A protein surface that mixes carboxylates with hydrophobic side chains and exposed backbone poses an awkward problem: a binder must cover the nonpolar atoms while compensating the polar groups for the water it displaces. The target here, a sporulation initiation factor Spo0A C-terminal domain-containing protein from Lachnospiraceae, presented such a surface to an antibody Fv.

Target sequence: MTLEEVLMEVHYLKSYKGYPCLVSCVKRVVEDETRLCEIRKRVYLPVAEEQGIKLQNLEKNLRTVRDVFQMRGGIKMLEKHLGGKHEFFIYPRELIEALADCITNE

Starting Fv: VH: QVQLVESGGGVAQPGRSLRLSCAASGFEFSDYRMHWVRQAPGKGLEWVAGIRTDGGRKYYTDSVKGRFTISRDNSRSTLYLDINSLRAEDTAVYYCARRSGYFFRYYFDLWGLGTLVTVSS VL: DIQVTQSPSSLSAFVGDRVTITCRASQGIDFRLNWYQQKPGRAPKLLISSGFRLARGVPSRFTASGSGTHFTLTISSLQPEDFATYYCQQSLFRGPSAFGGGTKVDIK

Structure prediction before any mutation:
Amino acid sequence: MTLEEVLMEVHYLKSYKGYPCLVSCVKRVVEDETRLCEIRKRVYLPVAEEQGIKLQNLEKNLRTVRDVFQMRGGIKMLEKHLGGKHEFFIYPRELIEALADCITNE
Amino acid sequence: QVQLVESGGGVAQPGRSLRLSCAASGFEFSDYRMHWVRQAPGKGLEWVAGIRTDGGRKYYTDSVKGRFTISRDNSRSTLYLDINSLRAEDTAVYYCARRSGYFFRYYFDLWGLGTLVTVSS
Amino acid sequence: DIQVTQSPSSLSAFVGDRVTITCRASQGIDFRLNWYQQKPGRAPKLLISSGFRLARGVPSRFTASGSGTHFTLTISSLQPEDFATYYCQQSLFRGPSAFGGGTKVDIK
């Protein structure tokens, strides 16, 4: 299952400002999950540079993505694909990890 | 009551095969990823294998790849470990373990009592 | 794969002693370290999960801390029921998991 397919299930559109931010973050975690251990340095900062925005703006965009994803039933969708029960996301990194898990296992 | 109960252990000769079973009760088995962890007599814990909720993706420690097969039957709430080409170093107590901590970090919050496999010539 | 090394392999202590057990990871693992207790003839029991969170029913005399690659489990005042073997465990969200070699805590 592709990341595009997962995001389509919650109607998270490619036209949203957070879409490229989220996709690039998830891709970097899929390439090397140890990046989660220094996520600001090894994921957020490189993606902010790639997107031409400040790190603070990237982190703000990711918080908005987290909120929209949860509001549109994203937790239930991830439970469907990954199994188990899940609490709401406190941090955007938890969403990034869940999406990376979802697409690397299929 | 929430529990895991292993069975199928015993004494076997090298090169033989065994099937271990783990019966789950008191929770929705199909909601959880499951693992096998073993412990040789007088030794530490060694992770052996893990399986996703739908049985699709399976993971093994290097020393058992090609010889062991993890599987599950969600309709029977049962986890399996098929141990083929048994070796002396496979002698251990085998525990089934339930994975929790879903997205970010995982840990084993429920363990069975273990079943002993002894491989002797 | 990320290796974890646990020390000491064993120790002897009196009831009431403060005990510290160390786990080192071969590379940074964030807060992805769990601690388990195992009594002889029994299955392991979760003590502390990732992020230094006490499992339900675990006494507050158990604490964990760490940074980078260095992690500790501390028992502030050892009780008779705490004589057991303790294991640390690292796990990433996919791929193999690894346990430390264990630390046996005996009555002195």

All structures and binding outcomes below were computed, and none was measured. The prefixes H: and L: mark the antibody's heavy and light chains, target residues have no prefix, and numbering is sequential along each chain. Each mutant was made from, and compared with, the best design so far, called the incumbent.

The first mutation was H:Gly101 to Asn, in CDR-H3, where the glycine had no steady contact with the target. Following this mutation, the complex showed greatly improved predicted binding, and the mutant became the incumbent. The new residue's backbone hydrogen-bonded to that of Gly84. Nearby, H:Phe103 traded Ala98 for Glu79, H:Tyr102 left His86, and H:Phe104 gained His86 and Phe89. Asparagine may have favored a loop shape that seated the phenylalanines better.

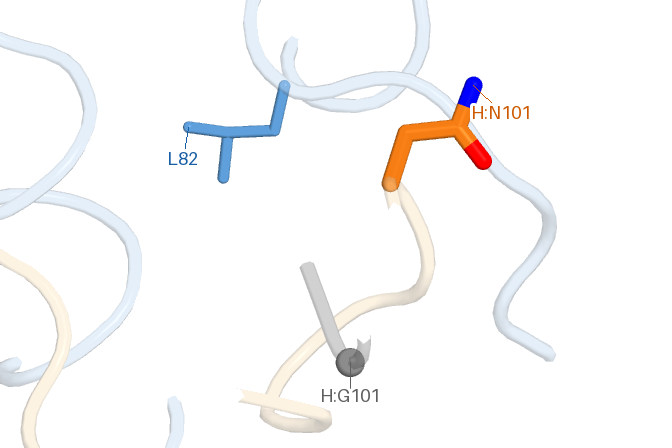
H:Gly101 to Asn near Leu82, with the old binder laid onto the new pose (old residue gray, new orange, target blue). In every panel, a dashed line is a polar contact in that particular model; the description keeps to bonds found in a majority of the models.

The next mutant combined H:Phe103 to Ser with L:Phe93 to Tyr. The heavy-chain ring had rested against Leu78, Glu79, Leu82, His86 and Phe89, and the CDR-L3 ring against Val29, Glu33, Leu36, Glu97, Ala100 and Asp101. Here the pair sharply lowered predicted binding. Serine only grazed residues 85 to 87, while tyrosine lost Val29 and a backbone hydrogen bond to Glu33. Uncovering a hydrophobic patch was probably costly, although neither mutation was isolated.

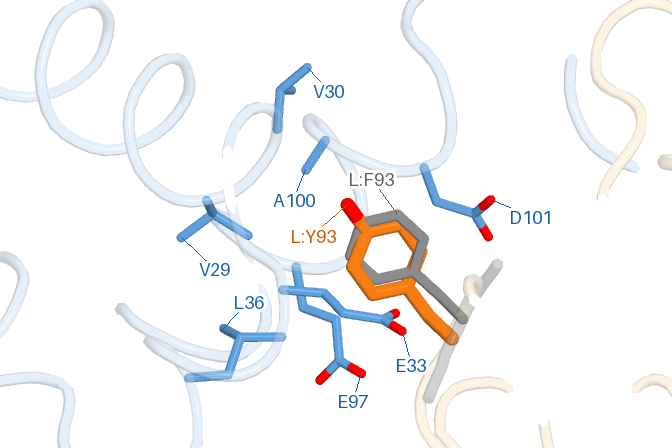
L:Phe93 to Tyr among Val29, Glu33, Leu36 and Ala100.

H:Phe103 to Tyr, on the patch around Leu82, was paired with L:Asp30 to Gly, which removed a CDR-L1 side chain lying against Cys37. This variant of the incumbent was predicted to be a much weaker binder. Tyrosine hydrogen-bonded to Asp101 and the Lys85 backbone but left Leu78, Glu79 and Phe89, and glycine made no steady contact. The hydroxyl's need for a polar partner may have displaced the ring.

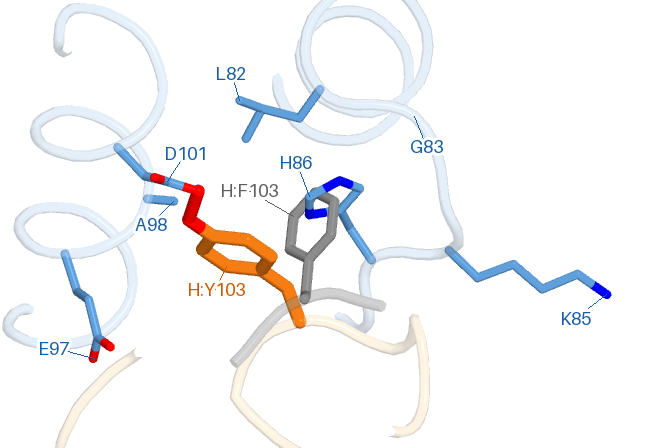
H:Phe103 to Tyr with Leu82, His86, Ala98 and Asp101.

L:Phe93 to Trp enlarged the ring lying between the helices that bear Glu33 and Ala100. Under this mutation, the interface was expected to become weaker. Tryptophan hydrogen-bonded to Glu33 and reached Thr104 but lost Val29 and Leu36, suggesting that the indole fitted less comfortably than a phenyl ring.

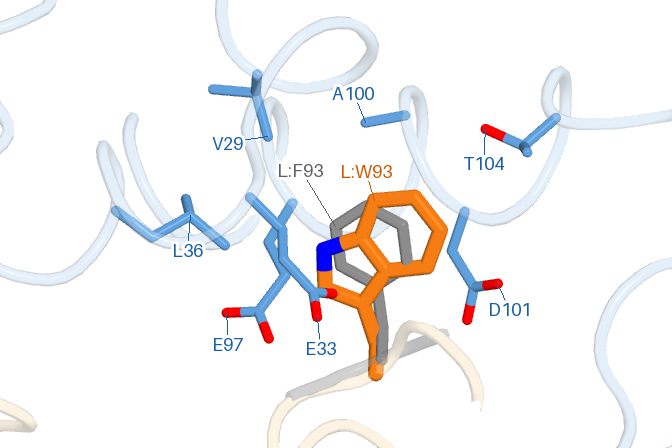
L:Phe93 to Trp with Val29, Glu33, Leu36 and Thr104.

H:Thr53 to Ile replaced a CDR-H2 residue that had no consistent target partner. Following the mutation, the modelled complex showed improved binding, and isoleucine was carried forward. It only brushed Lys80, His81, Leu82 and Gly83. A nonpolar side chain plausibly suited the edge of the Leu82 patch, though such light contact offered little proof.

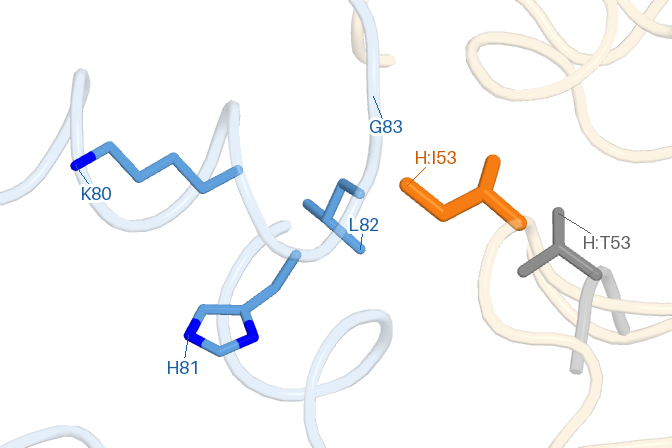
H:Thr53 to Ile beside Lys80, His81, Leu82 and Gly83.

L:Ile29 to Phe altered a CDR-L1 residue that had just reached Cys37. Here the mutation lowered predicted binding. Phenylalanine lay against Glu33, Thr34 and Cys37, and H:Arg57 met Asn105. These added contacts did not explain the decline; the larger ring may have strained its own loop.

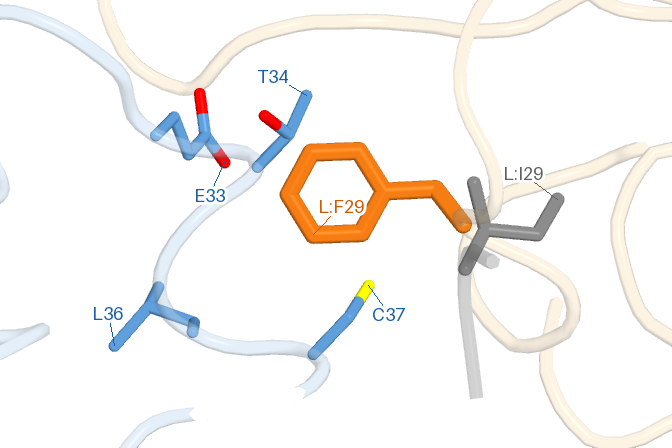
L:Ile29 to Phe near Glu33, Thr34 and Cys37.

L:Ile29 to Phe was then combined with L:Phe93 to Trp, changing both the light touch on Cys37 and the ring between the helices. Relative to the incumbent, this mutant was computed to be a far weaker binder. L:Phe29 rested on Cys37, but tryptophan lost Val29, Leu36, Ala100 and Thr104, and the backbones of L:Trp93 and L:Arg94 no longer bonded to Glu33. The combined bulk probably crowded this region.

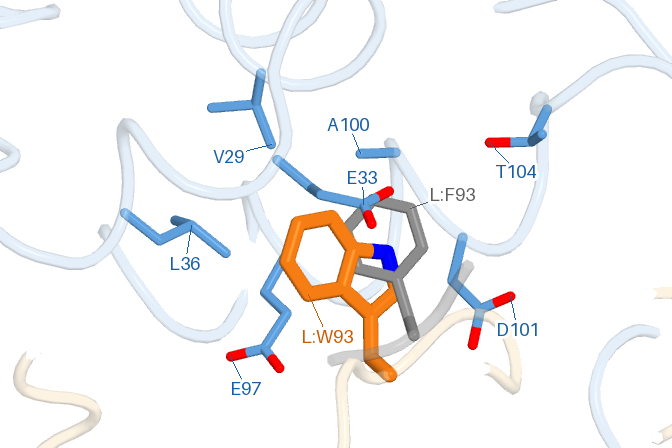
L:Phe93 to Trp in the double mutant, with Glu33, Glu97 and Asp101.

H:Phe104 to Trp came with L:Phe93 to Ser. The former ring had contacted His86, Phe89, Glu94, Glu97 and Ala98, while the latter reached from Val29 across to Thr104. Under these mutations, the interface was predicted to become much weaker. Tryptophan kept all its partners except Ala98, whereas serine offered only a hydrogen bond to Glu33. The lost light-chain packing seemed the likelier cause, but the effects were not separated.

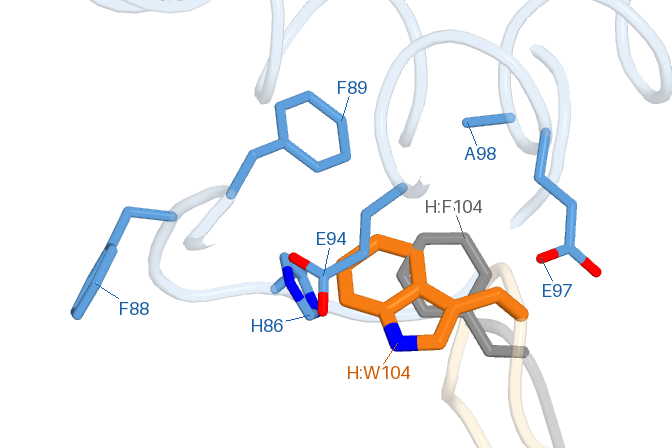
H:Phe104 to Trp among His86, Phe89, Glu94 and Glu97.

L:Phe31 to Asp and L:Gly95 to Gln changed residues in CDR-L1 and CDR-L3 that both lacked steady target contacts. Following these mutations, the complex showed improved predicted binding, and both entered the incumbent. Aspartate remained out of contact, glutamine grazed the terminal Glu106, and Ala98 passed from H:Phe104 to H:Phe103. These small shifts neither explained the gain nor assigned it to one mutation.

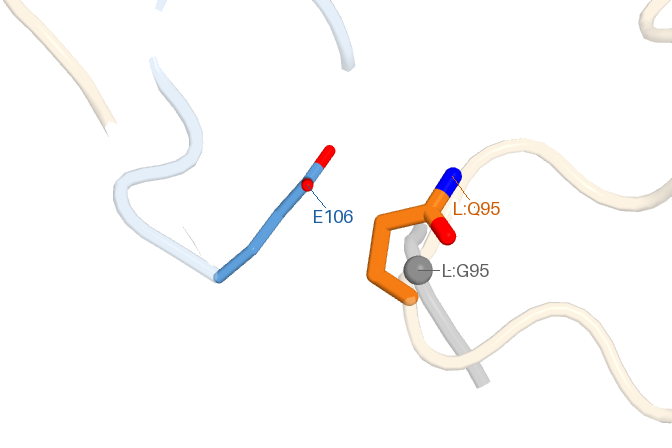
L:Gly95 to Gln beside Glu106.

L:Gly51 to Ala, at a CDR-L2 position without a target partner, was paired with L:Phe93 to Trp, where the ring touched Val29, Leu36 and their neighbors. Here the mutations lowered computed binding. Alanine made no steady contact, and tryptophan gained Glu97 but lost Val29, Leu36 and the backbone bond to Glu33, again consistent with an ill-fitting indole.

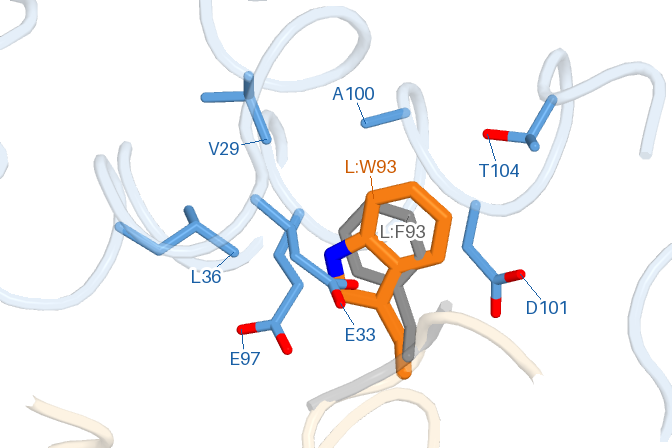
L:Phe93 to Trp, made with L:Gly51 to Ala, near Val29, Leu36 and Glu97.

L:Phe93 to Trp was next made alone in this incumbent, starting from the same contacts. The variant was predicted to be a much weaker binder. This time tryptophan retained Val29 and Leu36, so their loss could not be the general explanation. Instead, H:Arg99 lost its salt bridge to Asp101, and the CDR-L3 backbone bonds to Glu33 disappeared, although L:Arg94 gained a salt bridge there. Accommodating the indole apparently cost something in every pose.

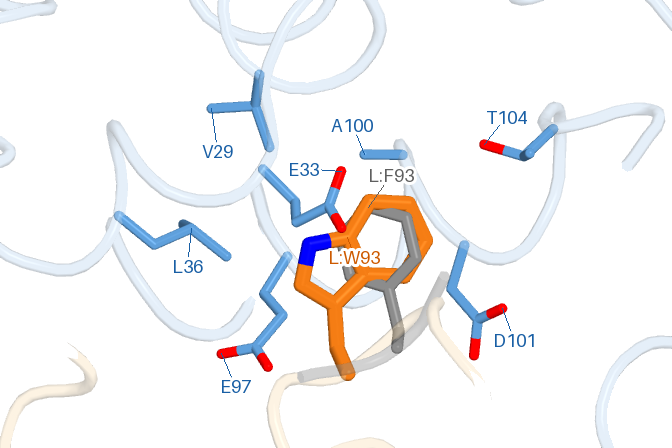
L:Phe93 to Trp alone, with Val29, Glu33, Leu36 and Asp101.

H:Asn101 to Arg and H:Tyr106 to Ser both fell in CDR-H3, where asparagine lay against Gly83 and Gly84 and tyrosine had no steady contact in the incumbent's model. Under this pair, the interface was expected to become far weaker. Arginine kept only Gly84, serine found no partner, and the bridge from H:Arg99 to Asp101 was lost. Either mutation could have disturbed the loop.

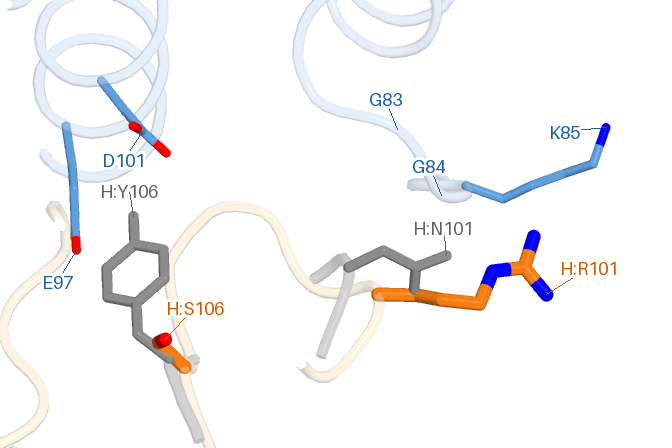
H:Asn101 to Arg and H:Tyr106 to Ser, with Gly83, Gly84, Glu97 and Asp101.

L:Asp30 to Gly was combined with L:Leu92 to Thr, replacing side chains that rested on Cys37 and Glu33, respectively. Following these mutations, the modelled complex showed improved binding, and the mutant became the incumbent. Threonine hydrogen-bonded to Glu33, while glycine only brushed Cys37. L:Gln95 gained a backbone bond to Glu106, and L:Arg32 took over Leu36 from L:Phe93, which also lost its bond to Glu33. A hydroxyl plausibly suited the carboxylate better than leucine had, though removing negative charge near an acidic surface may also have helped.

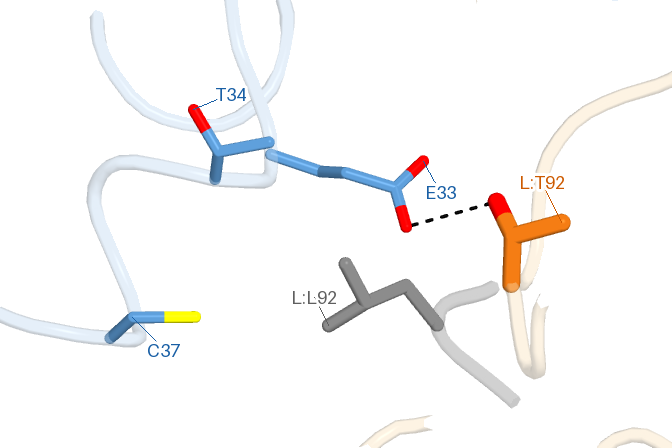
L:Leu92 to Thr near Glu33, Thr34 and Cys37.

H:Asn101 to Gly restored the original residue where asparagine met Gly83 and Gly84, while L:Thr92 to Asn replaced the hydrogen-bonding partner of Glu33. Here the pair greatly lowered predicted binding. Glycine merely grazed Lys85, L:Asn92 scarcely reached Glu33, and H:Arg52 lost its bond to the Thr104 backbone. The result agreed with the earlier benefit of H:Asn101, although both mutations may have contributed.

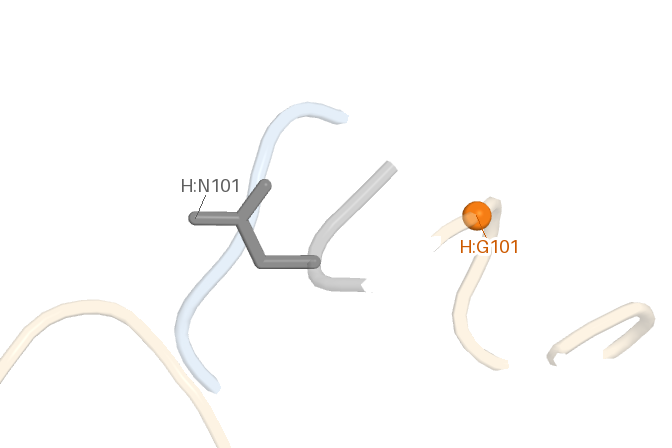
H:Asn101 to Gly, with the old binder laid onto the new pose and no target residue close enough to draw.

L:Gly30 to Tyr and L:Thr92 to Arg put large side chains where small residues had brushed Cys37 and bonded to Glu33. As a variant of the incumbent, this was predicted to be a far weaker binder. No reliable pose emerged, so new contacts could not be assigned. Crowding may have outweighed any attraction between arginine and glutamate.

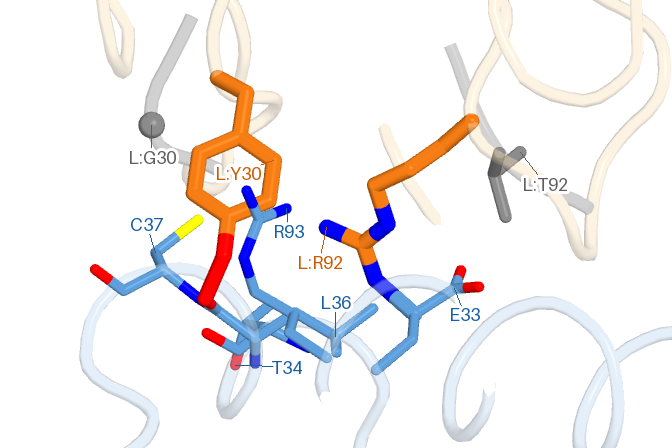
L:Thr92 to Arg and L:Gly30 to Tyr, with Glu33, Cys37 and Arg93.

H:Arg99 to Ser and H:Tyr106 to Asn replaced residues that, in this incumbent, formed a salt bridge to Asp101 and a hydrogen bond to Glu97. Under these mutations, the interface was computed to become much weaker. The mutant could not be placed with confidence; the shorter, neutral side chains presumably fell short of the carboxylates.

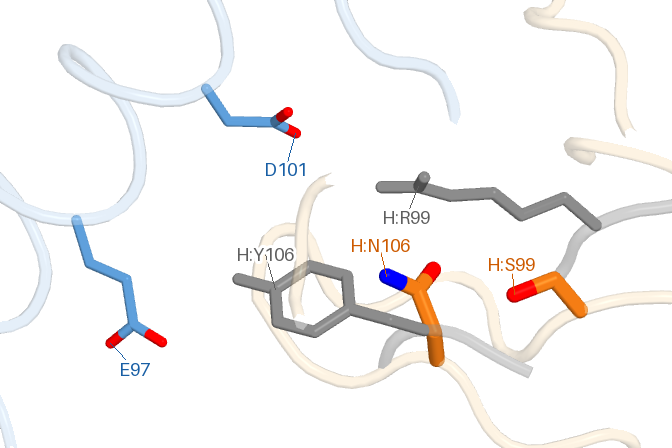
H:Tyr106 to Asn and H:Arg99 to Ser, with Glu97 and Asp101.

H:Asn101 to Trp introduced a large ring where the amide lay against Gly83 and Gly84. Following this mutation, the complex showed severely impaired predicted binding. Its geometry was too uncertain to read, but the close approach to the target backbone probably left little room for an indole.

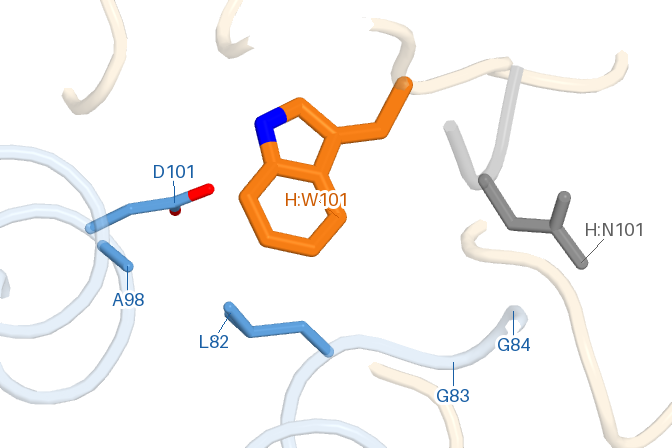
H:Asn101 to Trp laid onto the earlier design's pose, near Leu82, Gly83 and Gly84.

H:Tyr59 to Leu changed a CDR-H2 residue resting on Asn105 and Glu106. Here the mutation kept predicted binding roughly steady, and the incumbent was retained. Leucine touched the same residues, suggesting that this contact required neither the ring nor its hydroxyl.

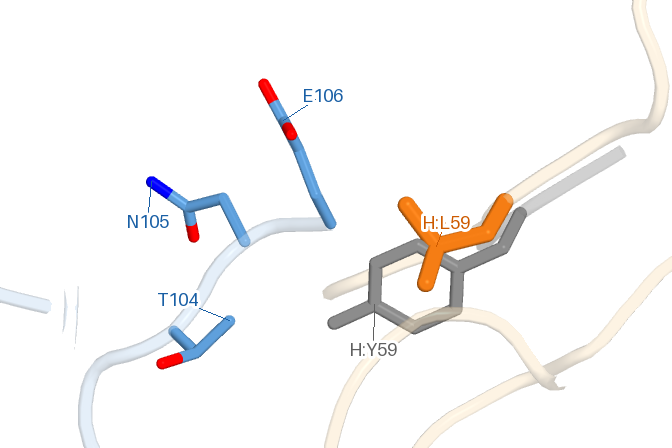
H:Tyr59 to Leu beside Thr104, Asn105 and Glu106.

The best design overall therefore carried H:Thr53 to Ile, H:Gly101 to Asn, L:Asp30 to Gly, L:Phe31 to Asp, L:Leu92 to Thr and L:Gly95 to Gln. Its interface was modelled with confidence, and it was predicted to bind far better than the starting Fv.

Final Fv: VH: QVQLVESGGGVAQPGRSLRLSCAASGFEFSDYRMHWVRQAPGKGLEWVAGIRIDGGRKYYTDSVKGRFTISRDNSRSTLYLDINSLRAEDTAVYYCARRSNYFFRYYFDLWGLGTLVTVSS VL: DIQVTQSPSSLSAFVGDRVTITCRASQGIGDRLNWYQQKPGRAPKLLISSGFRLARGVPSRFTASGSGTHFTLTISSLQPEDFATYYCQQSTFRQPSAFGGGTKVDIK

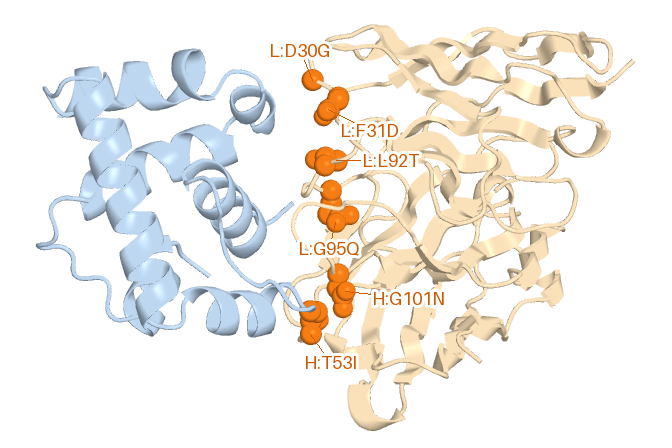
The whole final complex, with the target pale blue, the binder pale orange and the side chains that differ from the start as orange spheres.

For this target, the predictions favored plain phenyl rings on the nonpolar surfaces: H:Phe103 against Leu78, Leu82 and Phe89, H:Phe104 against Phe89 and Ala98, and L:Phe93 between Glu33 and Ala100. Around them, the preferred model met carboxylates with positive charges or hydroxyls. H:Arg33, H:Arg52 and H:Arg99 engaged Asp101, L:Arg32 and H:Tyr106 engaged Glu97, and L:Thr92 engaged Glu33, although none of these was varied alone. Single mutations supported a compact amide, H:Asn101, beside Gly83 and Gly84, and a nonpolar H:Ile53 near Leu82, while H:Tyr59 tolerated leucine. The predictions disfavored tryptophan in place of L:Phe93 or H:Asn101, extra bulk at L:Ile29, and combinations that traded the central rings or H:Arg99 for serine.